# Swapping side chains on a minibinder for an SBF1/SBF2 domain-containing protein

The target was an SBF1/SBF2 domain-containing protein from Scleractinia.

Target sequence (possibly a single domain): MFPVMKRLLHIFSLFLFRCNQADDFEPAKILMNMCFTFFLEVNKEGEEPARQFIVPYLREQPIWKSLRFWNAAFFDAVHSEREIPAISRDVWHSWSPQEQSEYKECDKNSTFAKLGTFLSNMKAFGLSNDTCDEFLHKMSTIADLSDGK

Starting binder: DEVEVVVADDEDEAKEFVKKRKKEARENGDPDDLYVAAVPDDGTPSLYFIPVDGNDDDDPDTYVVLEPPDDDEDDIELLARFARALQRFLRQ

Computed backbone of the complex, before any changes:
Amino acid sequence: MFPVMKRLLHIFSLFLFRCNQADDFEPAKILMNMCFTFFLEVNKEGEEPARQFIVPYLREQPIWKSLRFWNAAFFDAVHSEREIPAISRDVWHSWSPQEQSEYKECDKNSTFAKLGTFLSNMKAFGLSNDTCDEFLHKMSTIADLSDGK
Amino acid sequence: DEVEVVVADDEDEAKEFVKKRKKEARENGDPDDLYVAAVPDDGTPSLYFIPVDGNDDDDPDTYVVLEPPDDDEDDIELLARFARALQRFLRQ
């Protein structure tokens, strides 16, 4: 491993440790979202660039085992990072029952897609199937998937 | 540990900034635990990063780029938030 990458990964580890200590999960959520798509490219004169994904170096960090982290991150994703527009109460009441139903279905499908992504990430960070199943059940309730029963 | 974060006009300027800043830090005897990140302001979703120290252990021309495989507006926003979070959280 290049010395510069080792130092950068040390900074990322300190960053995650402090997030876990402070229960300040926003910075850790940012890094989680980057881990599966971003890569580090080490550039050194006279050598081919070396590329590495971040996940293998960070997956042992304690914050990834914290359900407090995953709960907070999913809640933020559903409520702060909507893929479909929120609509006003007046607009909603102006819609036909079919339009209201179509909007609810779209929002529900978006939430299920996010839940699937989170479960995949949790497994990638080493959480057990039992823990992931518990998370799935709890988050389905929070997303109002159970409230319409 | 301290992180300096700057915004560069484009990707080429971000790369040159981190290289220049490392050289300056070594010449000026800046702290060993200083880190520098540069973020392009041209829509390129990348962060140029280099640890700065007073030792000669690292090659002065070596740098690291944190970037996605594809350009994406969400990735640009994410990277900018990460750079700000690094600066705030690790400056202490």

Every structure and every effect on binding described here was computed by a predictive model, not measured.

## Trial 1: Leu78Gln

Leu78, in the binder's second helix, rested against target Ile30, Asn33 and Met34. Swapping it for glutamine was predicted to be neutral, so the starting design remained the parent sequence, the running best on which each trial was built. Glutamine kept only the Ile30 contact, suggesting that this spot tolerated a polar side chain of similar size.

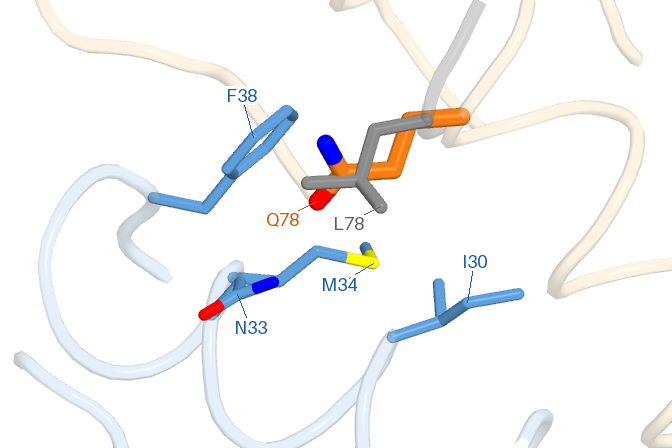
Leu78Gln, with the old side chain gray, the new one orange, and target Ile30, Asn33, Met34 and Phe38 blue. Each close-up shows one of several predicted models, with close polar atoms joined by dashes; the text counts only contacts that most of the models share.

## Trial 2: Leu66Phe + Leu86Tyr

Leu66, on the binder's fourth strand, nestled against target Met34, Phe38 and Leu40, while binder Leu86 in the second helix met target Phe15. The calculation disfavored the pair. No reliable binding arrangement emerged. The larger rings may have crowded the interface, but neither could be blamed individually.

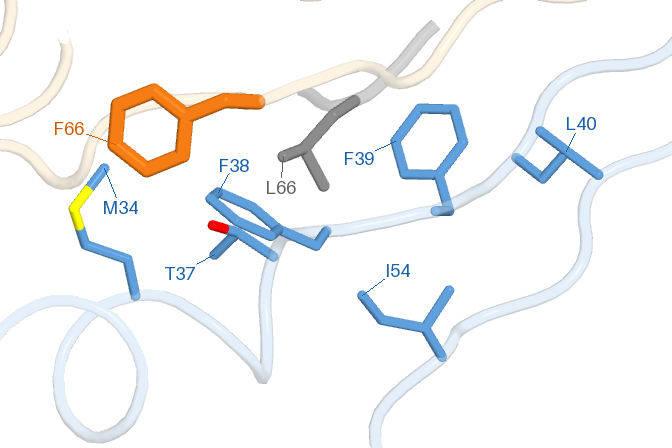
Leu66Phe beside target Met34, Phe38 and Leu40.

## Trial 3: Leu66Ala

This swap shortened the same leucine facing target Met34, Phe38 and Leu40. It was predicted to be deleterious. The binder could not be placed with confidence, plausibly because a methyl group left that hydrophobic patch unfilled.

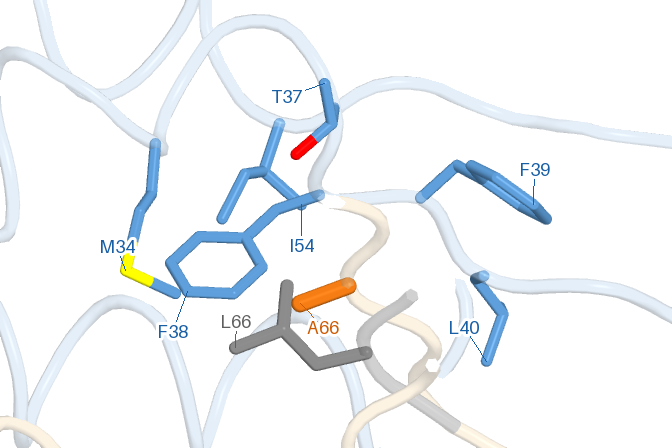
Leu66Ala beside target Met34, Phe38 and Leu40.

## Trial 4: Ala85His

Ala85, in the binder's second helix, touched target Phe15 and Pro27. Histidine was favored by the calculation and entered the parent sequence. It met the same two residues, perhaps covering them more fully with its ring. Elsewhere, binder Glu67 gained a salt bridge to target Arg51 and some packing was lost, so the predicted benefit may not have been purely local.

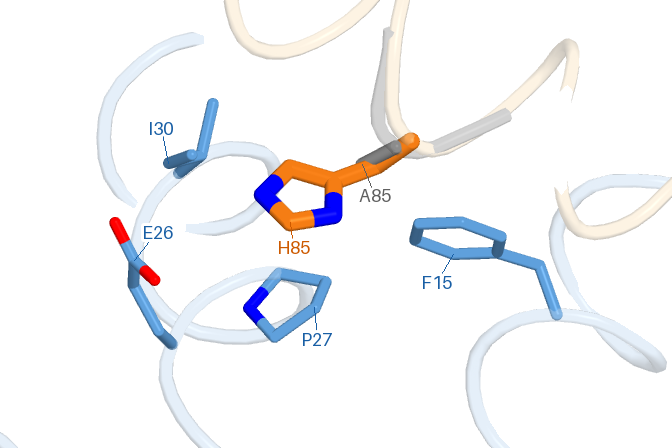
Ala85His near target Phe15 and Pro27.

## Trial 5: Thr62Lys

Thr62, in the loop before the binder's fourth strand, only grazed target Phe2, Val4 and Val42 through Lys44. Lysine was predicted to be neutral and was not kept. It lay against target Phe2, Val42 and Lys44, but losing the salt bridge from binder Glu67 to target Arg51 may have offset that packing.

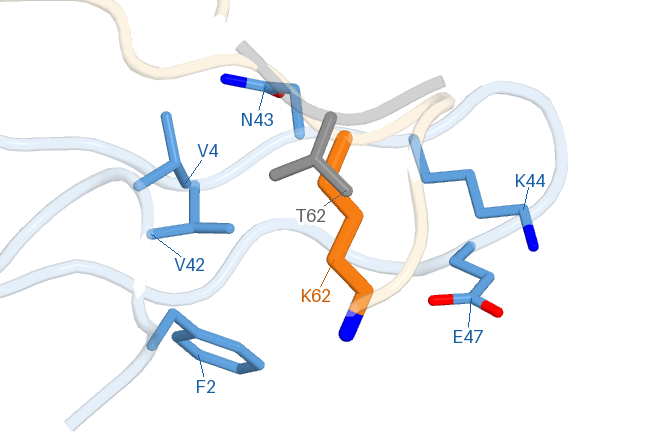
Thr62Lys among target Phe2, Val42 and Lys44.

## Trial 6: Thr62Val + Leu86Pro

Binder Thr62 sat loosely near target Phe2 and Lys44, while binder Leu86 now just brushed target Ile11, Phe12 and Phe15. This combination was strongly disfavored by the calculation, and no dependable complex emerged. Proline lacks the backbone hydrogen that a helix needs, making it the likelier culprit, although it was never tried alone.

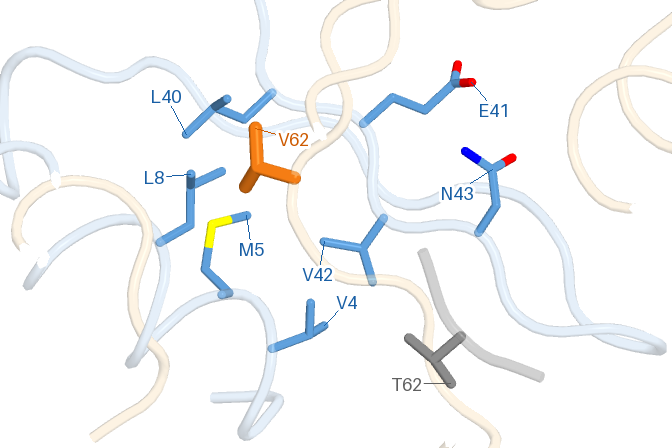
Thr62Val overlaid on the parent's pose, near target Val4, Val42 and Asn43.

## Trial 7: Thr62Asp + Val65Lys

The lightly engaged Thr62 changed along with Val65, a binder strand residue whose backbone hydrogen-bonded to that of target Glu41. The pair was predicted to be beneficial, and both swaps joined the parent sequence.

Asp62 touched target Phe2 and hydrogen-bonded to the backbone of target Glu45, despite their shared negative charge. Lys65 preserved the strand pairing and also lay against the oppositely charged Glu41. Either swap could have supplied the gain.

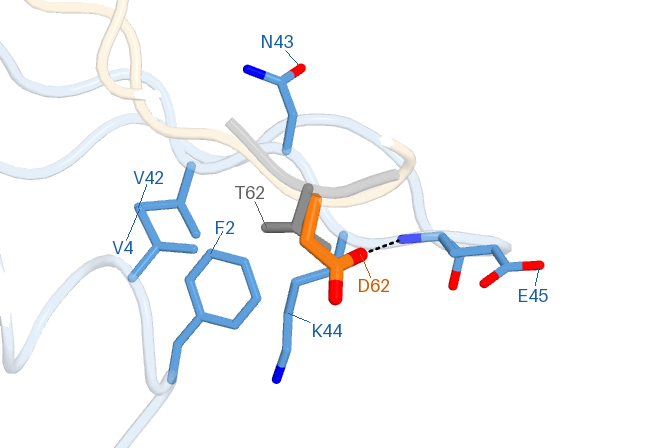
Thr62Asp near target Phe2, Lys44 and Glu45.

## Trial 8: Pro51Val + His85Trp

Pro51, on the binder's third strand, touched target Val4, and binder His85 covered target Phe15 and Pro27. Together the swaps were predicted to be deleterious. Both positions kept their partners, and valine added target Arg7, though binder Phe49 lost target Phe12. These contacts did not clearly explain the decline.

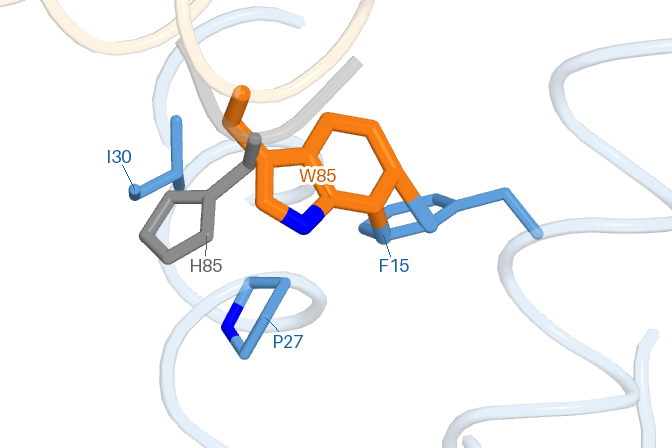
His85Trp beside target Phe15, Pro27 and Ile30.

## Trial 9: Glu67Asn + Leu78Phe

Glu67, on the binder's fourth strand, paired its backbone with target Phe39 and formed a salt bridge with target Arg51. Binder Leu78 touched target Ile30 and Met34. The calculation heavily disfavored replacing both. The binder shifted to another pose, where neither new residue held a consistent contact. Lost charge, added bulk or both may have been responsible.

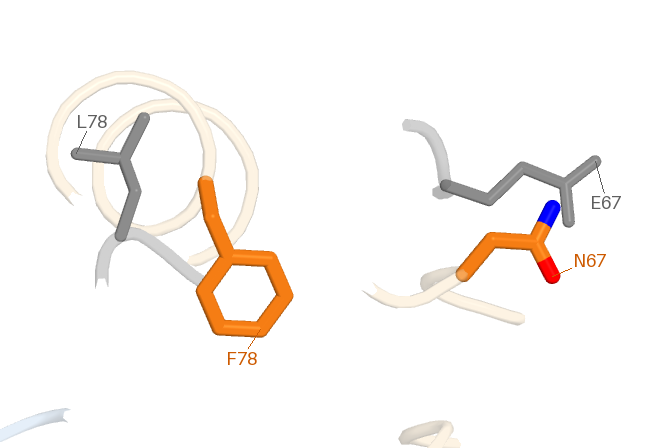
Glu67Asn + Leu78Phe, with the parent binder overlaid on the variant's pose.

## Trial 10: Leu78Tyr

Here only the leucine facing target Ile30 and Met34 changed. Tyrosine was predicted to be deleterious. The binder again docked differently, leaving the ring without a lasting partner. Since glutamine had been tolerated, size or shape seemed a likelier problem than polarity.

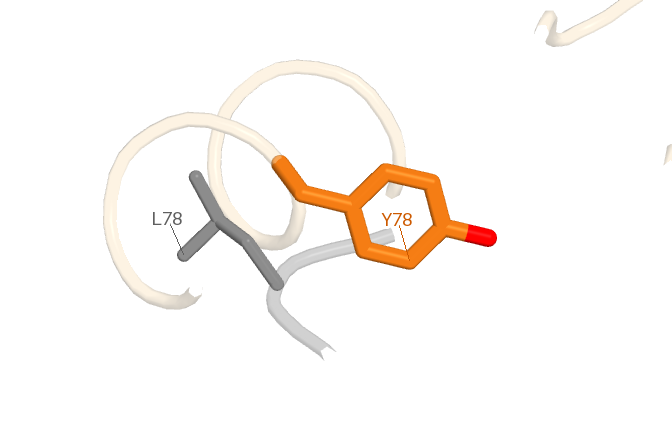
Leu78Tyr, with the parent binder overlaid on the variant's pose.

## Trial 11: Leu66Phe + Leu78Phe

Both binder leucines touched target Met34, with the first also reaching target Phe38 and Leu40 and the second target Ile30. The double swap was disfavored by the calculation. The pose changed and neither ring engaged steadily, perhaps because the space around Met34 was too tight for them.

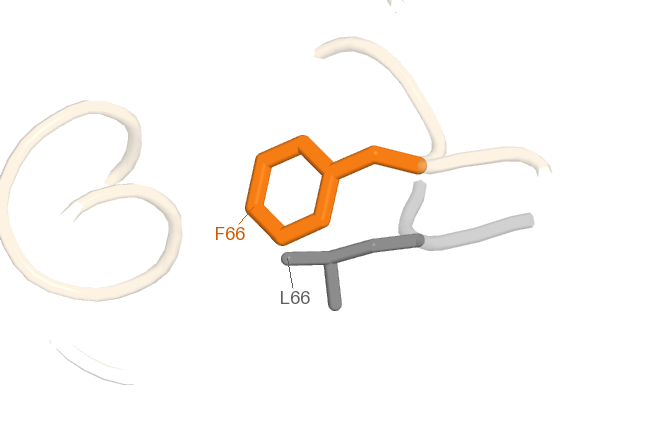
Leu66Phe, with the parent binder overlaid on the variant's pose.

## Trial 12: Val64Asp

Val64, on the binder's fourth strand, sat among target Phe2, Val4, Met5, Leu8 and Leu40. Aspartate was predicted to be severely deleterious. The binder's placement became uncertain, probably because burying a charge among hydrophobic side chains strips away its water and offers nothing in return.

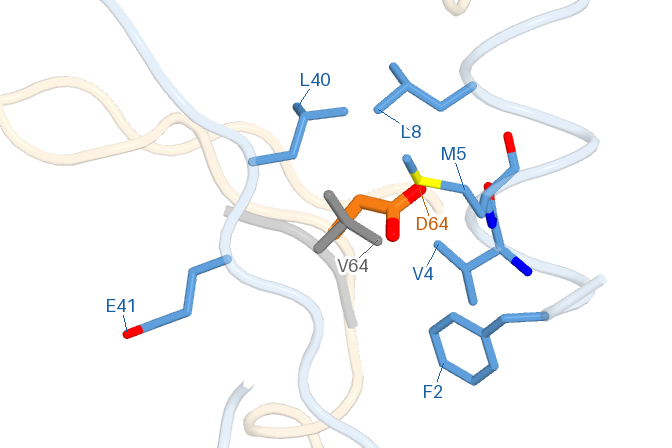
Val64Asp overlaid on the parent's pose, among target Phe2, Val4, Met5, Leu8 and Leu40.

## Trial 13: Asp61Lys

Asp61, in a binder loop, lay against target Glu45, bringing two negative charges together. The calculation favored lysine, which was carried into the parent sequence. It still touched Glu45 without forming a salt bridge, so relief of repulsion was a likely explanation. Binder Phe49 also exchanged target Phe12 for Val4, Arg7 and Ile11, which may have helped.

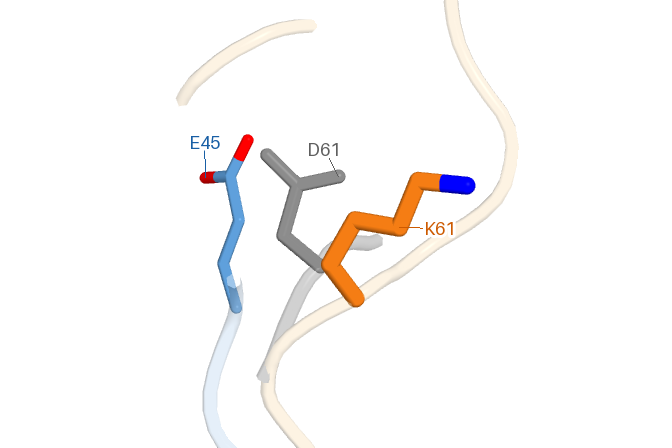
Asp61Lys beside target Glu45.

## Trial 14: Glu67Val

Binder Glu67 leaned on target Phe39 and paired with its backbone, while sitting near the like charge of target Glu41. Valine was predicted to be deleterious. The backbone bond survived, but the packing against Phe39 vanished, and binder Leu66 lost target Leu40. Those losses apparently outweighed a new salt bridge between binder Lys65 and target Glu41.

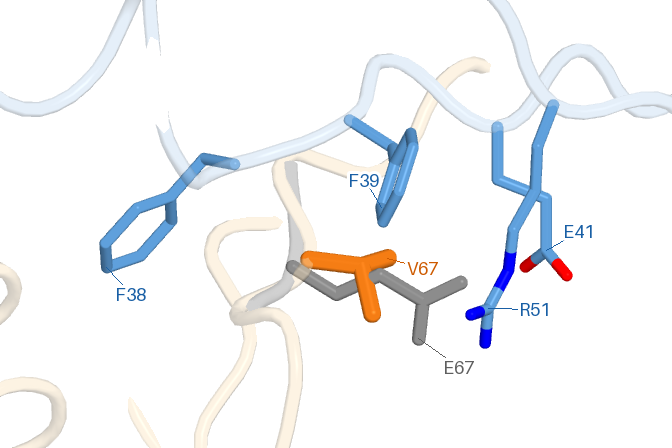
Glu67Val near target Phe39, Glu41 and Arg51.

## Trial 15: Phe49Trp

Phe49, on the binder's third strand, spanned Val4, Arg7, Leu8 and Ile11 of a target helix. Tryptophan was disfavored by the calculation. It kept all but Arg7, which formed a salt bridge with binder Asp1. The larger ring may have fitted less well, though the contacts gave no clear answer.

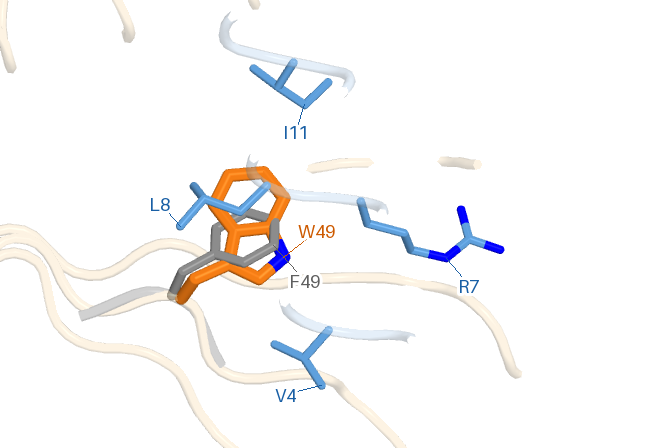
Phe49Trp against target Val4, Arg7, Leu8 and Ile11.

## Trial 16: Pro51Ile

Binder Pro51 had target Val4 as its partner. The swap to isoleucine was predicted to be deleterious. The new side chain made no persistent contact, and binder Phe49 lost target Val4, Arg7 and Ile11. Proline may have helped position this strand.

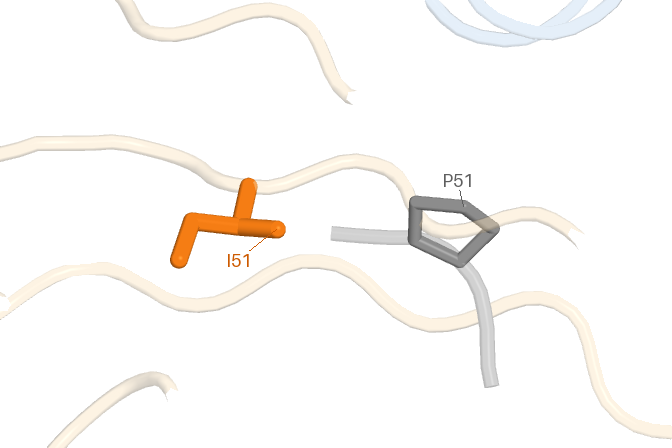
Pro51Ile, with the parent binder overlaid on the variant's pose.

## Trial 17: Asp62Gln

Binder Asp62 touched target Phe2 and hydrogen-bonded to the backbone of target Glu45. The calculation disfavored glutamine. It traded both interactions for contacts with target Val4 and Lys44, while binder Phe49 lost much of its packing. The shorter aspartate had probably anchored the loop through its hydrogen bond.

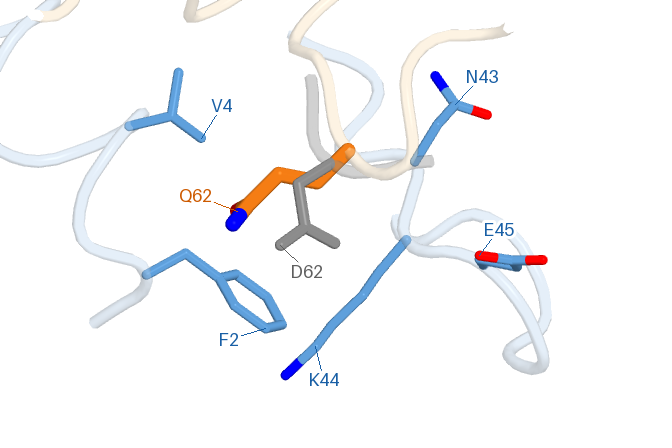
Asp62Gln near target Phe2, Val4, Lys44 and Glu45.

## Asp61Lys + Thr62Asp + Val65Lys + Ala85His

The best design carried these four swaps and was strongly favored by the calculation over the start, with a confidently predicted interface.

Final binder: DEVEVVVADDEDEAKEFVKKRKKEARENGDPDDLYVAAVPDDGTPSLYFIPVDGNDDDDPKDYVKLEPPDDDEDDIELLARFARHLQRFLRQ

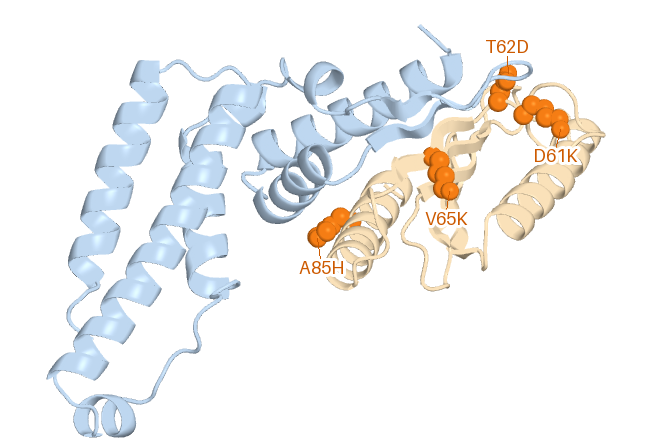
The final complex, with the target pale blue, the binder pale orange and the swapped side chains as orange spheres.

## What this target wants

The predictions favored a binder strand pairing its backbone at positions 63, 65 and 67 with target Asn43, Glu41 and Phe39. Between those bonds, the medium-sized hydrophobic side chains of binder Val64 and Leu66 filled nonpolar patches. Binder Phe49 and Pro51 covered the target's first helix.

On the binder's second helix, the calculation preferred histidine to alanine at 85 and a roughly leucine-sized residue at 78. Binder Phe82 and Phe89 added aromatic packing, and binder Arg81 formed a salt bridge with target Glu26, though none of these three was varied. Near target Glu45, the favored binder loop had lysine at 61 and a short hydrogen-bond acceptor, aspartate, at 62.

The predictions argued against a buried charge at binder position 64, shrinking 66, an aromatic ring at 78, tryptophan at 49, isoleucine at 51 and valine at 67. Phenylalanine at 66 and proline at 86 also looked risky, but were seen only alongside other swaps.